Scientist: What is the starting design, and how does it sit?

Colleague: It is an antibody Fv against SsgA, a Streptomyces sporulation and cell division protein.

Scientist: These are the sequences.

Target: MPQHPVAPLPAPRVLTRPMAMELLTPDVAVRIDTTVGYDSRDPHALSIAFHLLGEDTVVWRVDREMILTGSLQPAGDGEVRLRPAPDGGLLLRLGRAGQRAVVRCEQEALGRFVRDTFVLVPQGTEERHIDWGPLLASLRR

Starting Fv: VH: EVQLVQSGAEVKKPGESLKISCKASGYSFTSFEIGWVRQMPGKGLEWMGIIAPGNSGTRYSPSFQGQVTISADKSISTAYLQWSSLKASDTAMYYCARITLYNLALGYWGQGTLVTVSS VL: DIQMTQSPSSLSASVGDRVTITCQASQDINDDLNWYQQKPGKAPKLLIYDALVLFTGVPSRFSGSGSGTDFTLTISSLQPEDIATYYCQQDDESYPSTFGQGTKVEIK

The two are predicted to dock like this:
Amino acid sequence: MPQHPVAPLPAPRVLTRPMAMELLTPDVAVRIDTTVGYDSRDPHALSIAFHLLGEDTVVWRVDREMILTGSLQPAGDGEVRLRPAPDGGLLLRLGRAGQRAVVRCEQEALGRFVRDTFVLVPQGTEERHIDWGPLLASLRR
Amino acid sequence: EVQLVQSGAEVKKPGESLKISCKASGYSFTSFEIGWVRQMPGKGLEWMGIIAPGNSGTRYSPSFQGQVTISADKSISTAYLQWSSLKASDTAMYYCARITLYNLALGYWGQGTLVTVSS
Amino acid sequence: DIQMTQSPSSLSASVGDRVTITCQASQDINDDLNWYQQKPGKAPKLLIYDALVLFTGVPSRFSGSGSGTDFTLTISSLQPEDIATYYCQQDDESYPSTFGQGTKVEIK
């Protein structure tokens, strides 16, 4: 069975930032604390960890370019959708009907984090950070 | 309590201008979009458009683009629907409605403004 | 634009009957589908949003189902106060919103 040699990958780079957001219900907005993260080994996506009182932390993977697009106009489909908020923030709609969360955050704060990830892994260089070994192995079975 | 109170019924002639109002209370006016819905006599509901009062951004149904103007005055928490030149076919009930926080569903409705345009 | 087609245009049913109303979108709208009730001479009321979630104060005999292009509003046991016209609405944020043409429900 041939195996592809594992190419040397750049050293992983990780960025995290605490960020306050608002969980929206039909009637009220509730402040929640989040941690926004980026790991260069998953170069296309942010992680947004929601720290909920009395609950396990919930983590969502969100495409970093979608955040830039969603700051200007509605973006995404399925379980992750973004759009500009009426008050100039950013709205994230996460999940499916019956279990959907709507979260508002400051557009500038999240946008700055996204731009910082592009400093770490410039646009168009993402594939250099991806380990293709597991995928290639699965295709040979 | 969220309330949307619309201006009173109007009787107009073709070619006249009109601006009807929707005064909002019980919430932060700039935090929620307000939509306008037309219902012609005996007919169904038609989505006309929506405004984000915080930045005055608007979106219109293609059927109403260029036919009406949606605006807001955030100093008095009021949204407006305006015609520069009314037609007889503009005779209808007009509702304003505020979205929910969840999506663009219209959770809170004004009482409606009847506009009658006849010669 | 996304076109919304309701069926039937009208129906008559007896008190206690199970009533279903369908709504079909001209393209996939995921679960961005709302249902409204309008009684004669009154403003519409939101019944159901996100295809299946009951709005506050809506009786449990109302339910919604479906995703994608085909959606259903069900009244499990029709009551006299349910005489109204029912509308579906798509609110996919990428497109202008549209209503279905309505379904008039009457009691036999």
């Amino acid at each position: 069975m041939p195996q592809h040699p594992v190419a040397p990958l750049p050293a992983p780079r990780v960025l995290t930032r605490p960020m306050a957001m608002e969980l929206l219900t039909p009637d009220v907005a509730v402040r929640i604390d989040t941690t926004v993260g980026y790991d260069s080994r998953d170069p296309h996506a942010l992680s947004i960890a929601f720290h909920l009182l009395g609950e396990d932390t919930v983590v969502w993977r969100v495409d970093r370019e979608m955040i830039l697009t969603g700051s200007l106009q509605p973006a995404g489909d399925g379980e992750v959708r973004l759009r500009p908020a009426p008050d100039g923030g950013l709205l994230l709609r996460l999940g499916r009907a019956g279990q959907r969360a709507v979260v508002r955050c400051e557009q500038e704060a999240l946008g700055r984090f996204v731009r910082d990830t592009f400093v770490l892994v410039p646009q168009g260089t993402e594939e250099r950070h991806i380990d293709w070994g597991p995928l290639l192995a699965s295709l040979r079975r | 309590e969220v309330q949307l109170v619309q201006s009173g019924a109007e009787v107009k002639k073709p070619g006249e201008s009109l601006k009807i109002s929707c005064k909002a209370s019980g919430y932060s006016f700039t935090s929620f979009e307000i939509g306008w819905v037309r219902q012609m006599p005996g007919k169904g509901l038609e989505w006309m458009g929506i405004i984000a009062p915080g930045n005055s951004g608007t979106r219109y149904s293609p059927s109403f683009q260029g036919q009406v103007t949606i605006s807001a005055d955030k100093s008095i928490s009021t949204a407006y629907l305006q015609w520069s030149s009314l037609k007889a076919s503009d005779t209808a009930m007009y509702y304003c409605a505020r979205i929910t926080l969840y999506n663009l569903a219209l959770g809170y409705w004004g009482q409606g403004t009847l506009v009658t345009v006849s010669s | 634009d996304i076109q919304m087609t309701q069926s039937p245009s009208s129906l008559s049913a007896s008190v206690g009957d199970r009533v279903t109303i369908t709504c079909q979108a001209s393209q996939d709208i995921n679960d961005d589908l709302n249902w409204y009730q309008q009684k004669p001479g009154k403003a519409p009321k939101l019944l159901i949003y996100d295809a299946l979630v009951l709005f506050t104060g809506v009786p449990s005999r109302f339910s919604g189902s479906g995703s994608g292009t085909d959606f259903t509003l069900t009244i499990s046991s029709l009551q006299p106060e349910d005489i109204a016209t029912y509308y579906c609405q798509q609110d996919d944020e990428s497109y202008p919103s549209t209503f279905g043409q309505g379904t008039k429900v009457e009691i036999k």

Colleague: Every structure and binding effect here is predicted, not measured. Numbering runs sequentially along each chain; antibody residues carry VH or VL, and the rest are the target's. Acidic VL D31, D32, D50 and E93 form salt bridges with an arginine cluster: R81, R83, R93 and R100. VH E33 also pairs with R83, while VH L101, Y102 and Y108 meet the L24 to D27 stretch.

Scientist: What happens with VH Y102L and VH L106F?

Colleague: The mutant is predicted to weaken binding. Leucine lies against V102, giving up the tyrosine's P26 contact and backbone hydrogen bond to R93. Two VL salt bridges also disappear. VH 106 makes no steady contact either way.

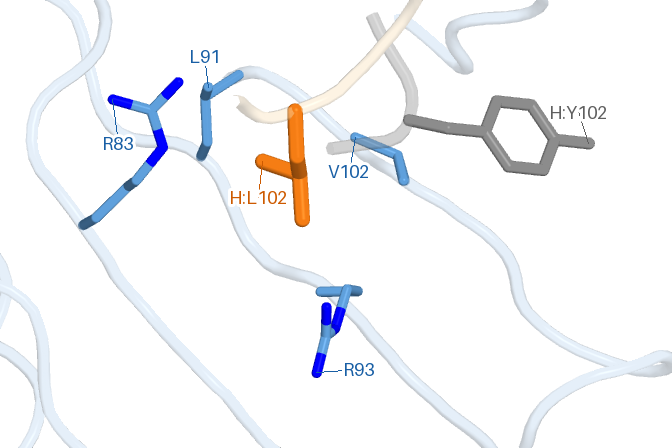
VH Y102L near R83, L91, R93 and V102, with the old binder overlaid on the new pose; old side chains are gray, new ones orange and target residues blue. Dashes in these pictures mark polar contacts in a single prediction; the text counts only contacts that most of the models share.

Scientist: And VH Y102L with VL E93D?

Colleague: That is inferior to the start by the score. Leucine packs against R83, L91, R93 and V102 instead of P26. The shorter VL aspartate keeps P74 but loses the salt bridges to R83 and R93.

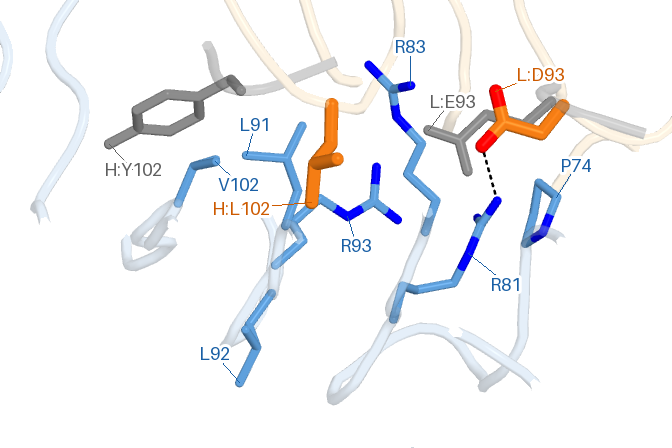
VH Y102L and VL E93D near R81, R83, R93 and V102, with the old binder overlaid.

Scientist: What about VH E33M, VH L101W and VL D32W?

Colleague: They are predicted to be severely damaging. The original residues bridge R83, pack against L24 and T25, and bridge R81 and R93, respectively. The mutant cannot be placed reliably, so lost charge and added bulk are only suspects.

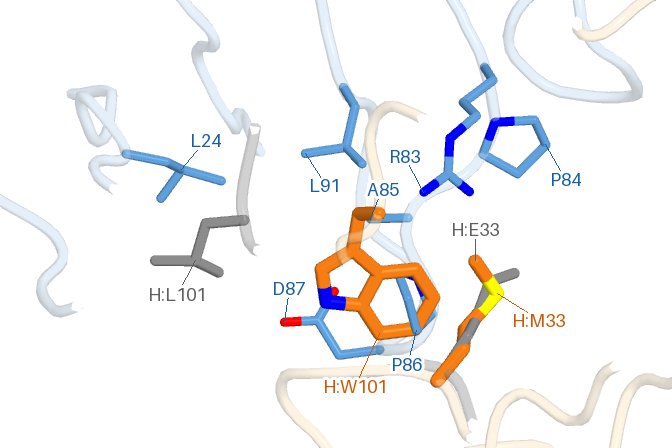
VH L101W and E33M near L24, R83 and P86, laid onto the earlier pose.

Scientist: How do VH E33L and VH Y108F fare?

Colleague: Both together are predicted to be tolerated. Leucine keeps the P86 contact without the R83 salt bridge, and phenylalanine rests against D27 instead of hydrogen bonding. Neither polar interaction seems essential.

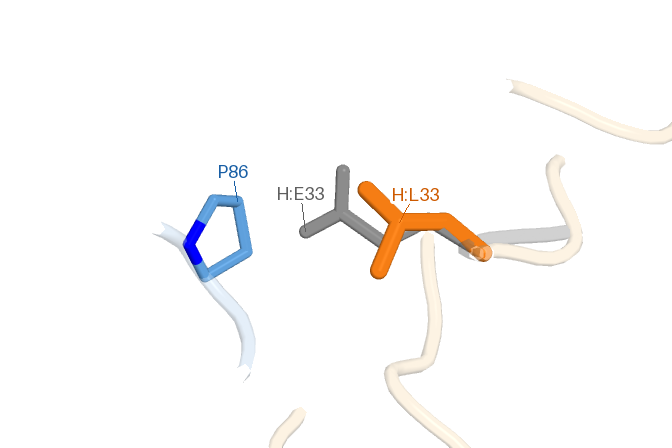
VH E33L beside P86, with the old binder overlaid.

Scientist: Take VL D31G, D50L and V53I.

Colleague: These are predicted to impair binding greatly. They remove aspartates that between them pair with R81, R93 and R100; VL V53 only grazes G98. No trustworthy pose emerges, and blame cannot be divided.

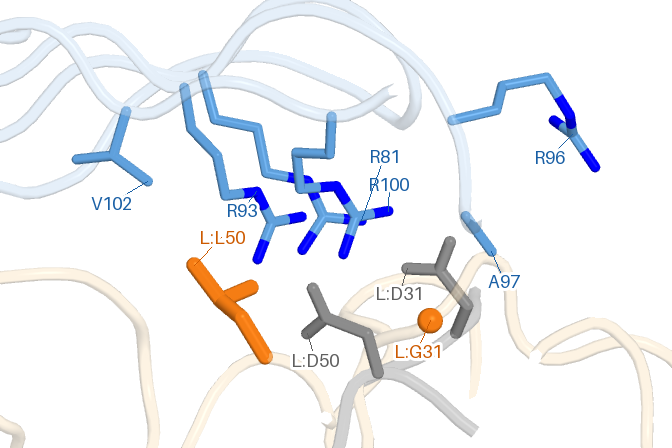
VL D31G and D50L near R81, R93, A97 and R100.

Scientist: What does VH Y102S do alongside VL E93D?

Colleague: Predicted binding is about unchanged. Serine rests against R93, the VL aspartate only brushes P74, and VH S31 and R98 gain hydrogen bonds to the backbone-linked contact sites at R104 and P26. Beside VL D93, serine thus fares better than leucine, though the contacts don't clearly say why.

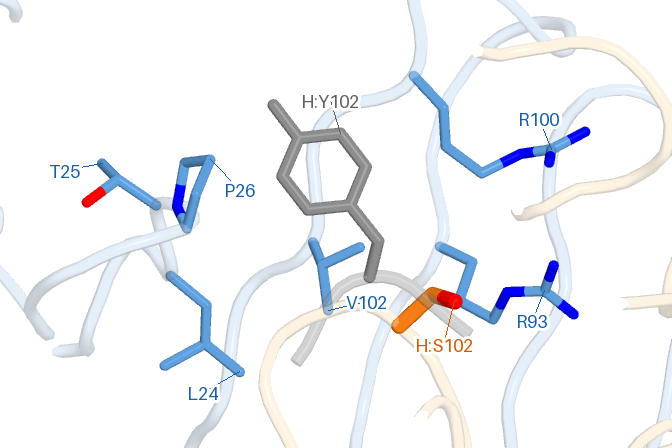
VH Y102S near P26, R93, R100 and V102.

Scientist: And VL D31G with VL E93D?

Colleague: This mutant is predicted to strengthen binding and becomes the current lead. Glycine surrenders the bridges to R81 and R100, but VL D92 and D32 pick up those arginines, respectively. VL D93 pairs with R81 and R83 instead of R83 and R93. Perhaps the remaining acids fit the cluster better, though neither mutation earns credit alone.

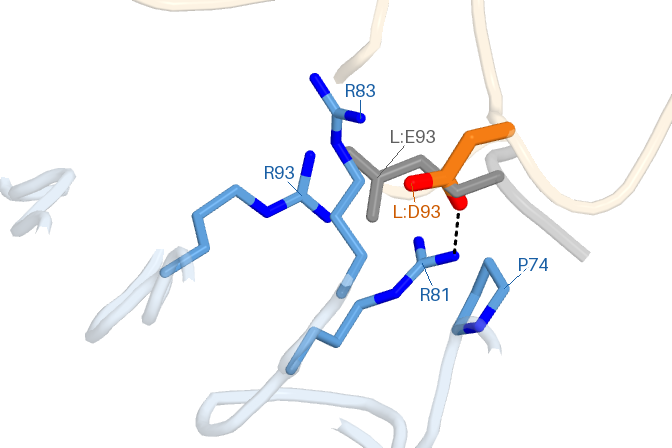
VL E93D near P74, R81, R83 and R93.

Scientist: On that lead, what about VL D32E?

Colleague: It is predicted to be tolerated, without gain, so the lead stands. Glutamate keeps the bridges to R81, R93 and R100 and adds packing against R81. Either acid length apparently serves.

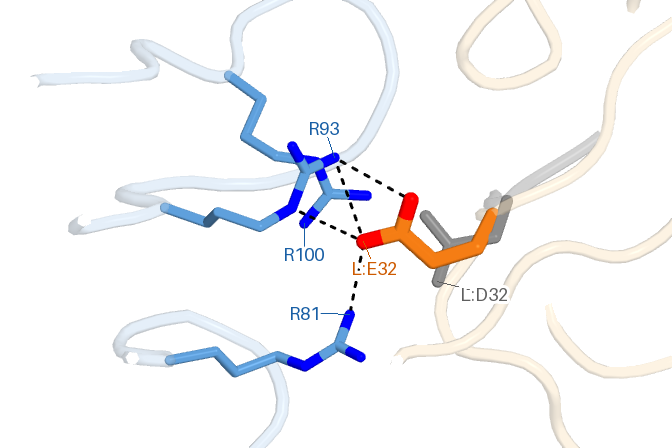
VL D32E with R81, R93 and R100.

Scientist: What comes of VL S94Y?

Colleague: It is predicted to improve binding and joins the current lead. Serine offers a hydrogen bond to R81; tyrosine packs against P74, A75 and R81 and hydrogen bonds to the A75 and G76 backbone. A large ring with a polar tip plausibly suits this loop's accessible backbone.

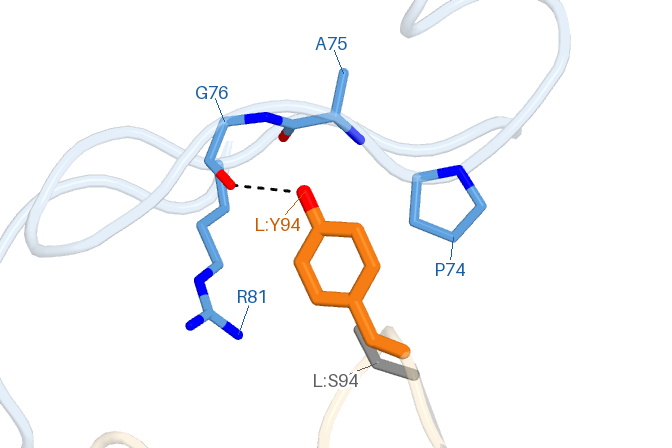
VL S94Y with P74, A75, G76 and R81.

Scientist: How about VH T30I, VH L101D and VL D50E?

Colleague: By the score, that is far inferior. VH L101 in the lead packs against L24, P26, V28 and A29, with a backbone hydrogen bond to P26; aspartate hardly engages this largely nonpolar patch, a likely cost. VL E50 bridges R93 and R100 but loses A97 and G98. VH 30 stays peripheral.

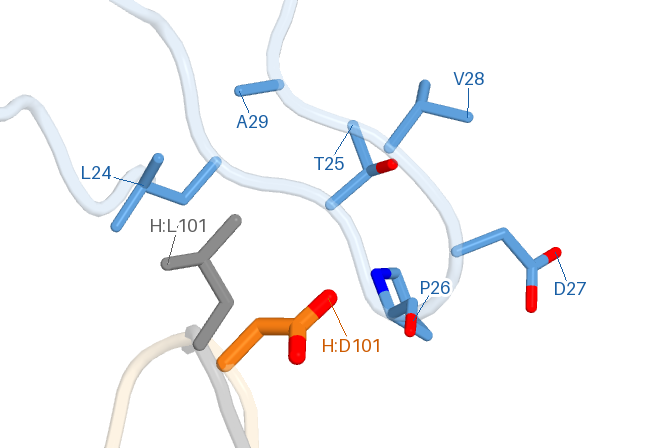
VH L101D beside the L24 to A29 stretch.

Scientist: And VH L101F, VL N30R and VL D50E?

Colleague: They are predicted to weaken binding sharply. The pose shifts, and phenylalanine keeps L24 and P26 but loses V28 and A29. VL R30 gives up hydrogen bonds to G78 and R100 and brings positive charge near R81, probably causing repulsion. VL E50 keeps R100 but loses G98. Any of these could contribute.

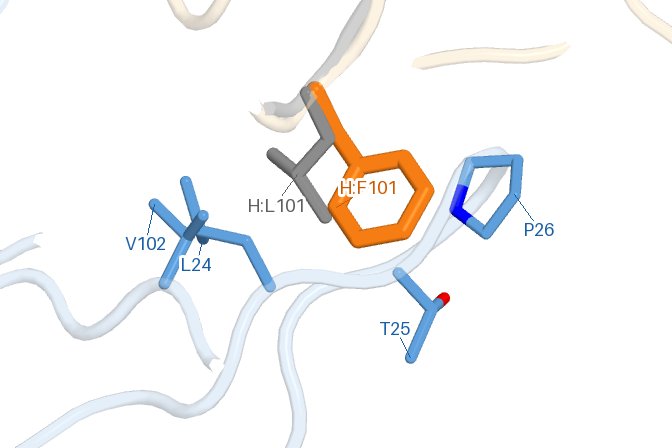
VH L101F near L24, T25, P26 and V102, with the old binder overlaid.

Scientist: What about VH T100S, VH Y102I and VL N30D?

Colleague: The mutant is level by the score and is not kept. Serine preserves the P26 contact. Isoleucine retains the tyrosine's packing and adds L24, but loses its hydrogen bond to R100. VL D30 gains bridges to R93 and R100 while VL D32 loses R100, suggesting an exchange of partners.

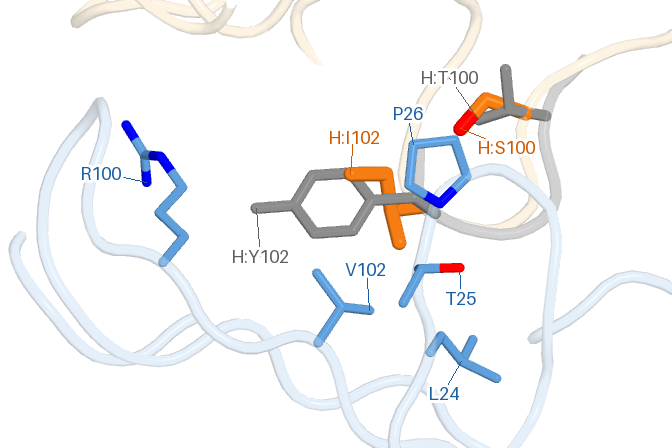
VH Y102I and T100S near L24, T25, P26, R100 and V102.

Scientist: Consider VH E33M, VH Y108G and VL Y49W.

Colleague: The combination is predicted to be damaging. Methionine still meets P86, and tryptophan still meets P26. Glycine loses the D27 hydrogen bond, and VH L101 slips off L24, P26 and A29, which may matter more.

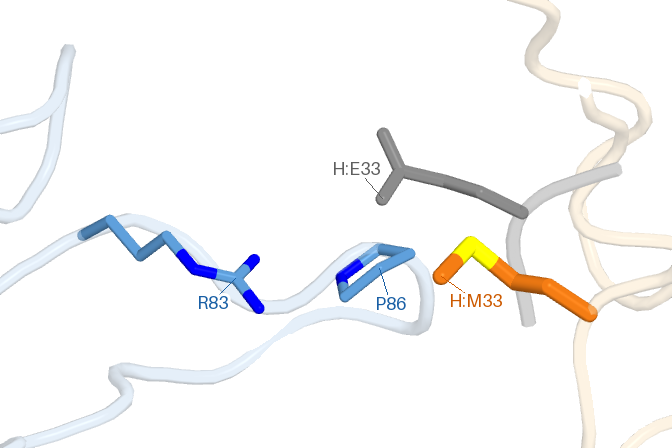
VH E33M near R83 and P86.

Scientist: What do VH G54F, VH G107A and VL L52Q bring?

Colleague: They are predicted to be advantageous, and all enter the current lead. Phenylalanine packs against D87 and G88, where glycine has no steady contact. Glutamine keeps the leucine's G98 contact and adds a hydrogen bond to the A97 backbone. VH 107 stays off the target. Either new contact could explain the gain.

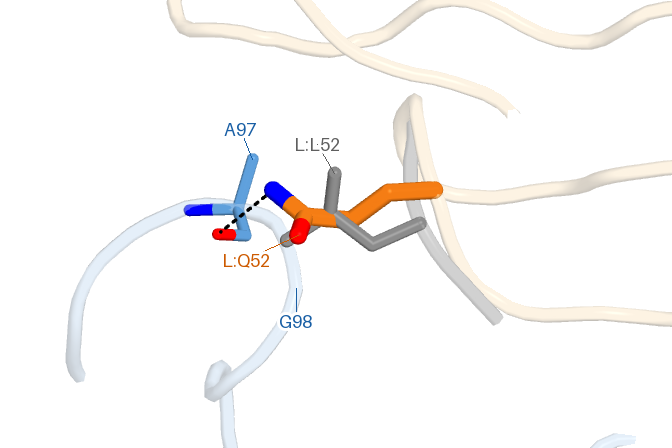
VL L52Q with A97 and G98.

Scientist: And VH F32W alone?

Colleague: It is predicted to impair binding severely. Phenylalanine only skims P86, and tryptophan skims P26 and P86, which explains little. Elsewhere VH Y102 loses T25, and VL N30 and D93 lose R81, so the larger ring may disturb the fit indirectly.

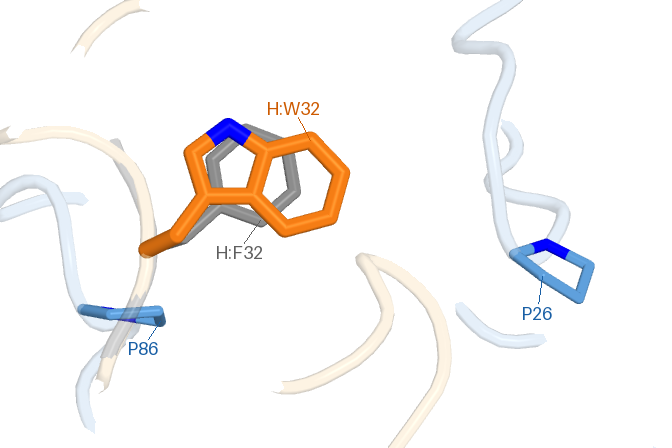
VH F32W near P26 and P86.

Scientist: How does VL D50G fare?

Colleague: It is predicted to weaken binding. Aspartate packs against A97, hydrogen bonds to the G98 backbone and pairs with R100; glycine does none of that. This single mutation suggests the short acid helps anchor the loop.

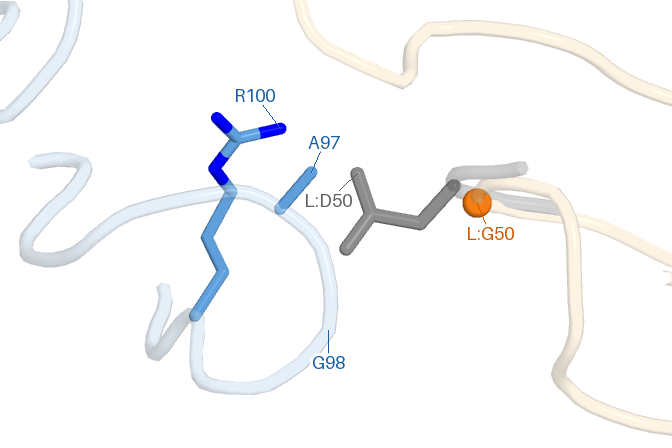
VL D50G near A97, G98 and R100.

Scientist: What about VH Y108T with VL D92E?

Colleague: The pair is predicted to be tolerated, leaving the lead unchanged. Threonine loses the D27 hydrogen bond, again apparently dispensable, while glutamate preserves the R81 salt bridge.

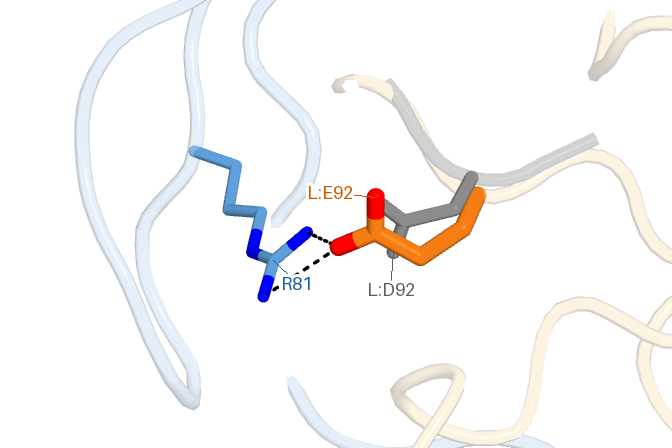
VL D92E with R81.

Scientist: Which design is best overall?

Colleague: The one carrying VH G54F and G107A with VL D31G, L52Q, E93D and S94Y. It is far superior to the start by the score, and its interface is predicted with confidence.

Final Fv: VH: EVQLVQSGAEVKKPGESLKISCKASGYSFTSFEIGWVRQMPGKGLEWMGIIAPFNSGTRYSPSFQGQVTISADKSISTAYLQWSSLKASDTAMYYCARITLYNLALAYWGQGTLVTVSS VL: DIQMTQSPSSLSASVGDRVTITCQASQDINGDLNWYQQKPGKAPKLLIYDAQVLFTGVPSRFSGSGSGTDFTLTISSLQPEDIATYYCQQDDDYYPSTFGQGTKVEIK

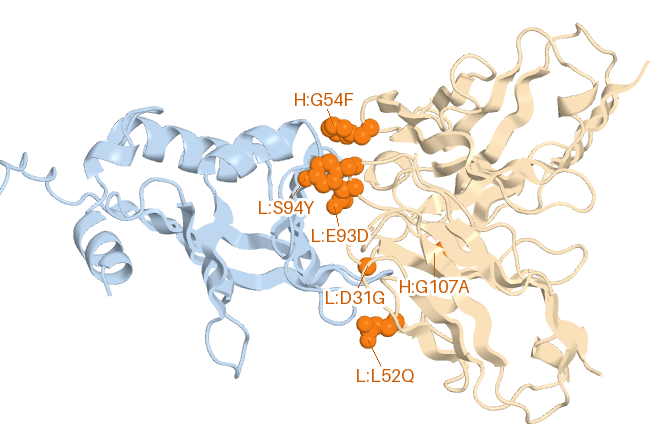
The final complex, with the target pale blue, the binder pale orange and side chains that differ from the start as orange spheres.

Scientist: So what does this target want from a binder?

Colleague: The predictions favor acids at VL 32, 50, 92 and 93, facing R81, R83, R93 and R100. Glutamate serves at VL 32 and 92, but VL 50 is best left as aspartate. Not every acid is needed, since the best design has glycine at VL 31.

They also favor leucine at VH 101 against the L24 to A29 stretch, supported by VH Y102, and tyrosine at VL 94 against the P74 to G76 loop. VH F54 and VL Q52 add loop contacts, though their benefit appears only jointly with VH A107.

The clearest things to avoid are tryptophan at VH 32 and glycine at VL 50. Aromatic or acidic residues at VH 101, leucine at VH 102 and arginine at VL 30 also look unfavorable, but that evidence comes only from combined mutations.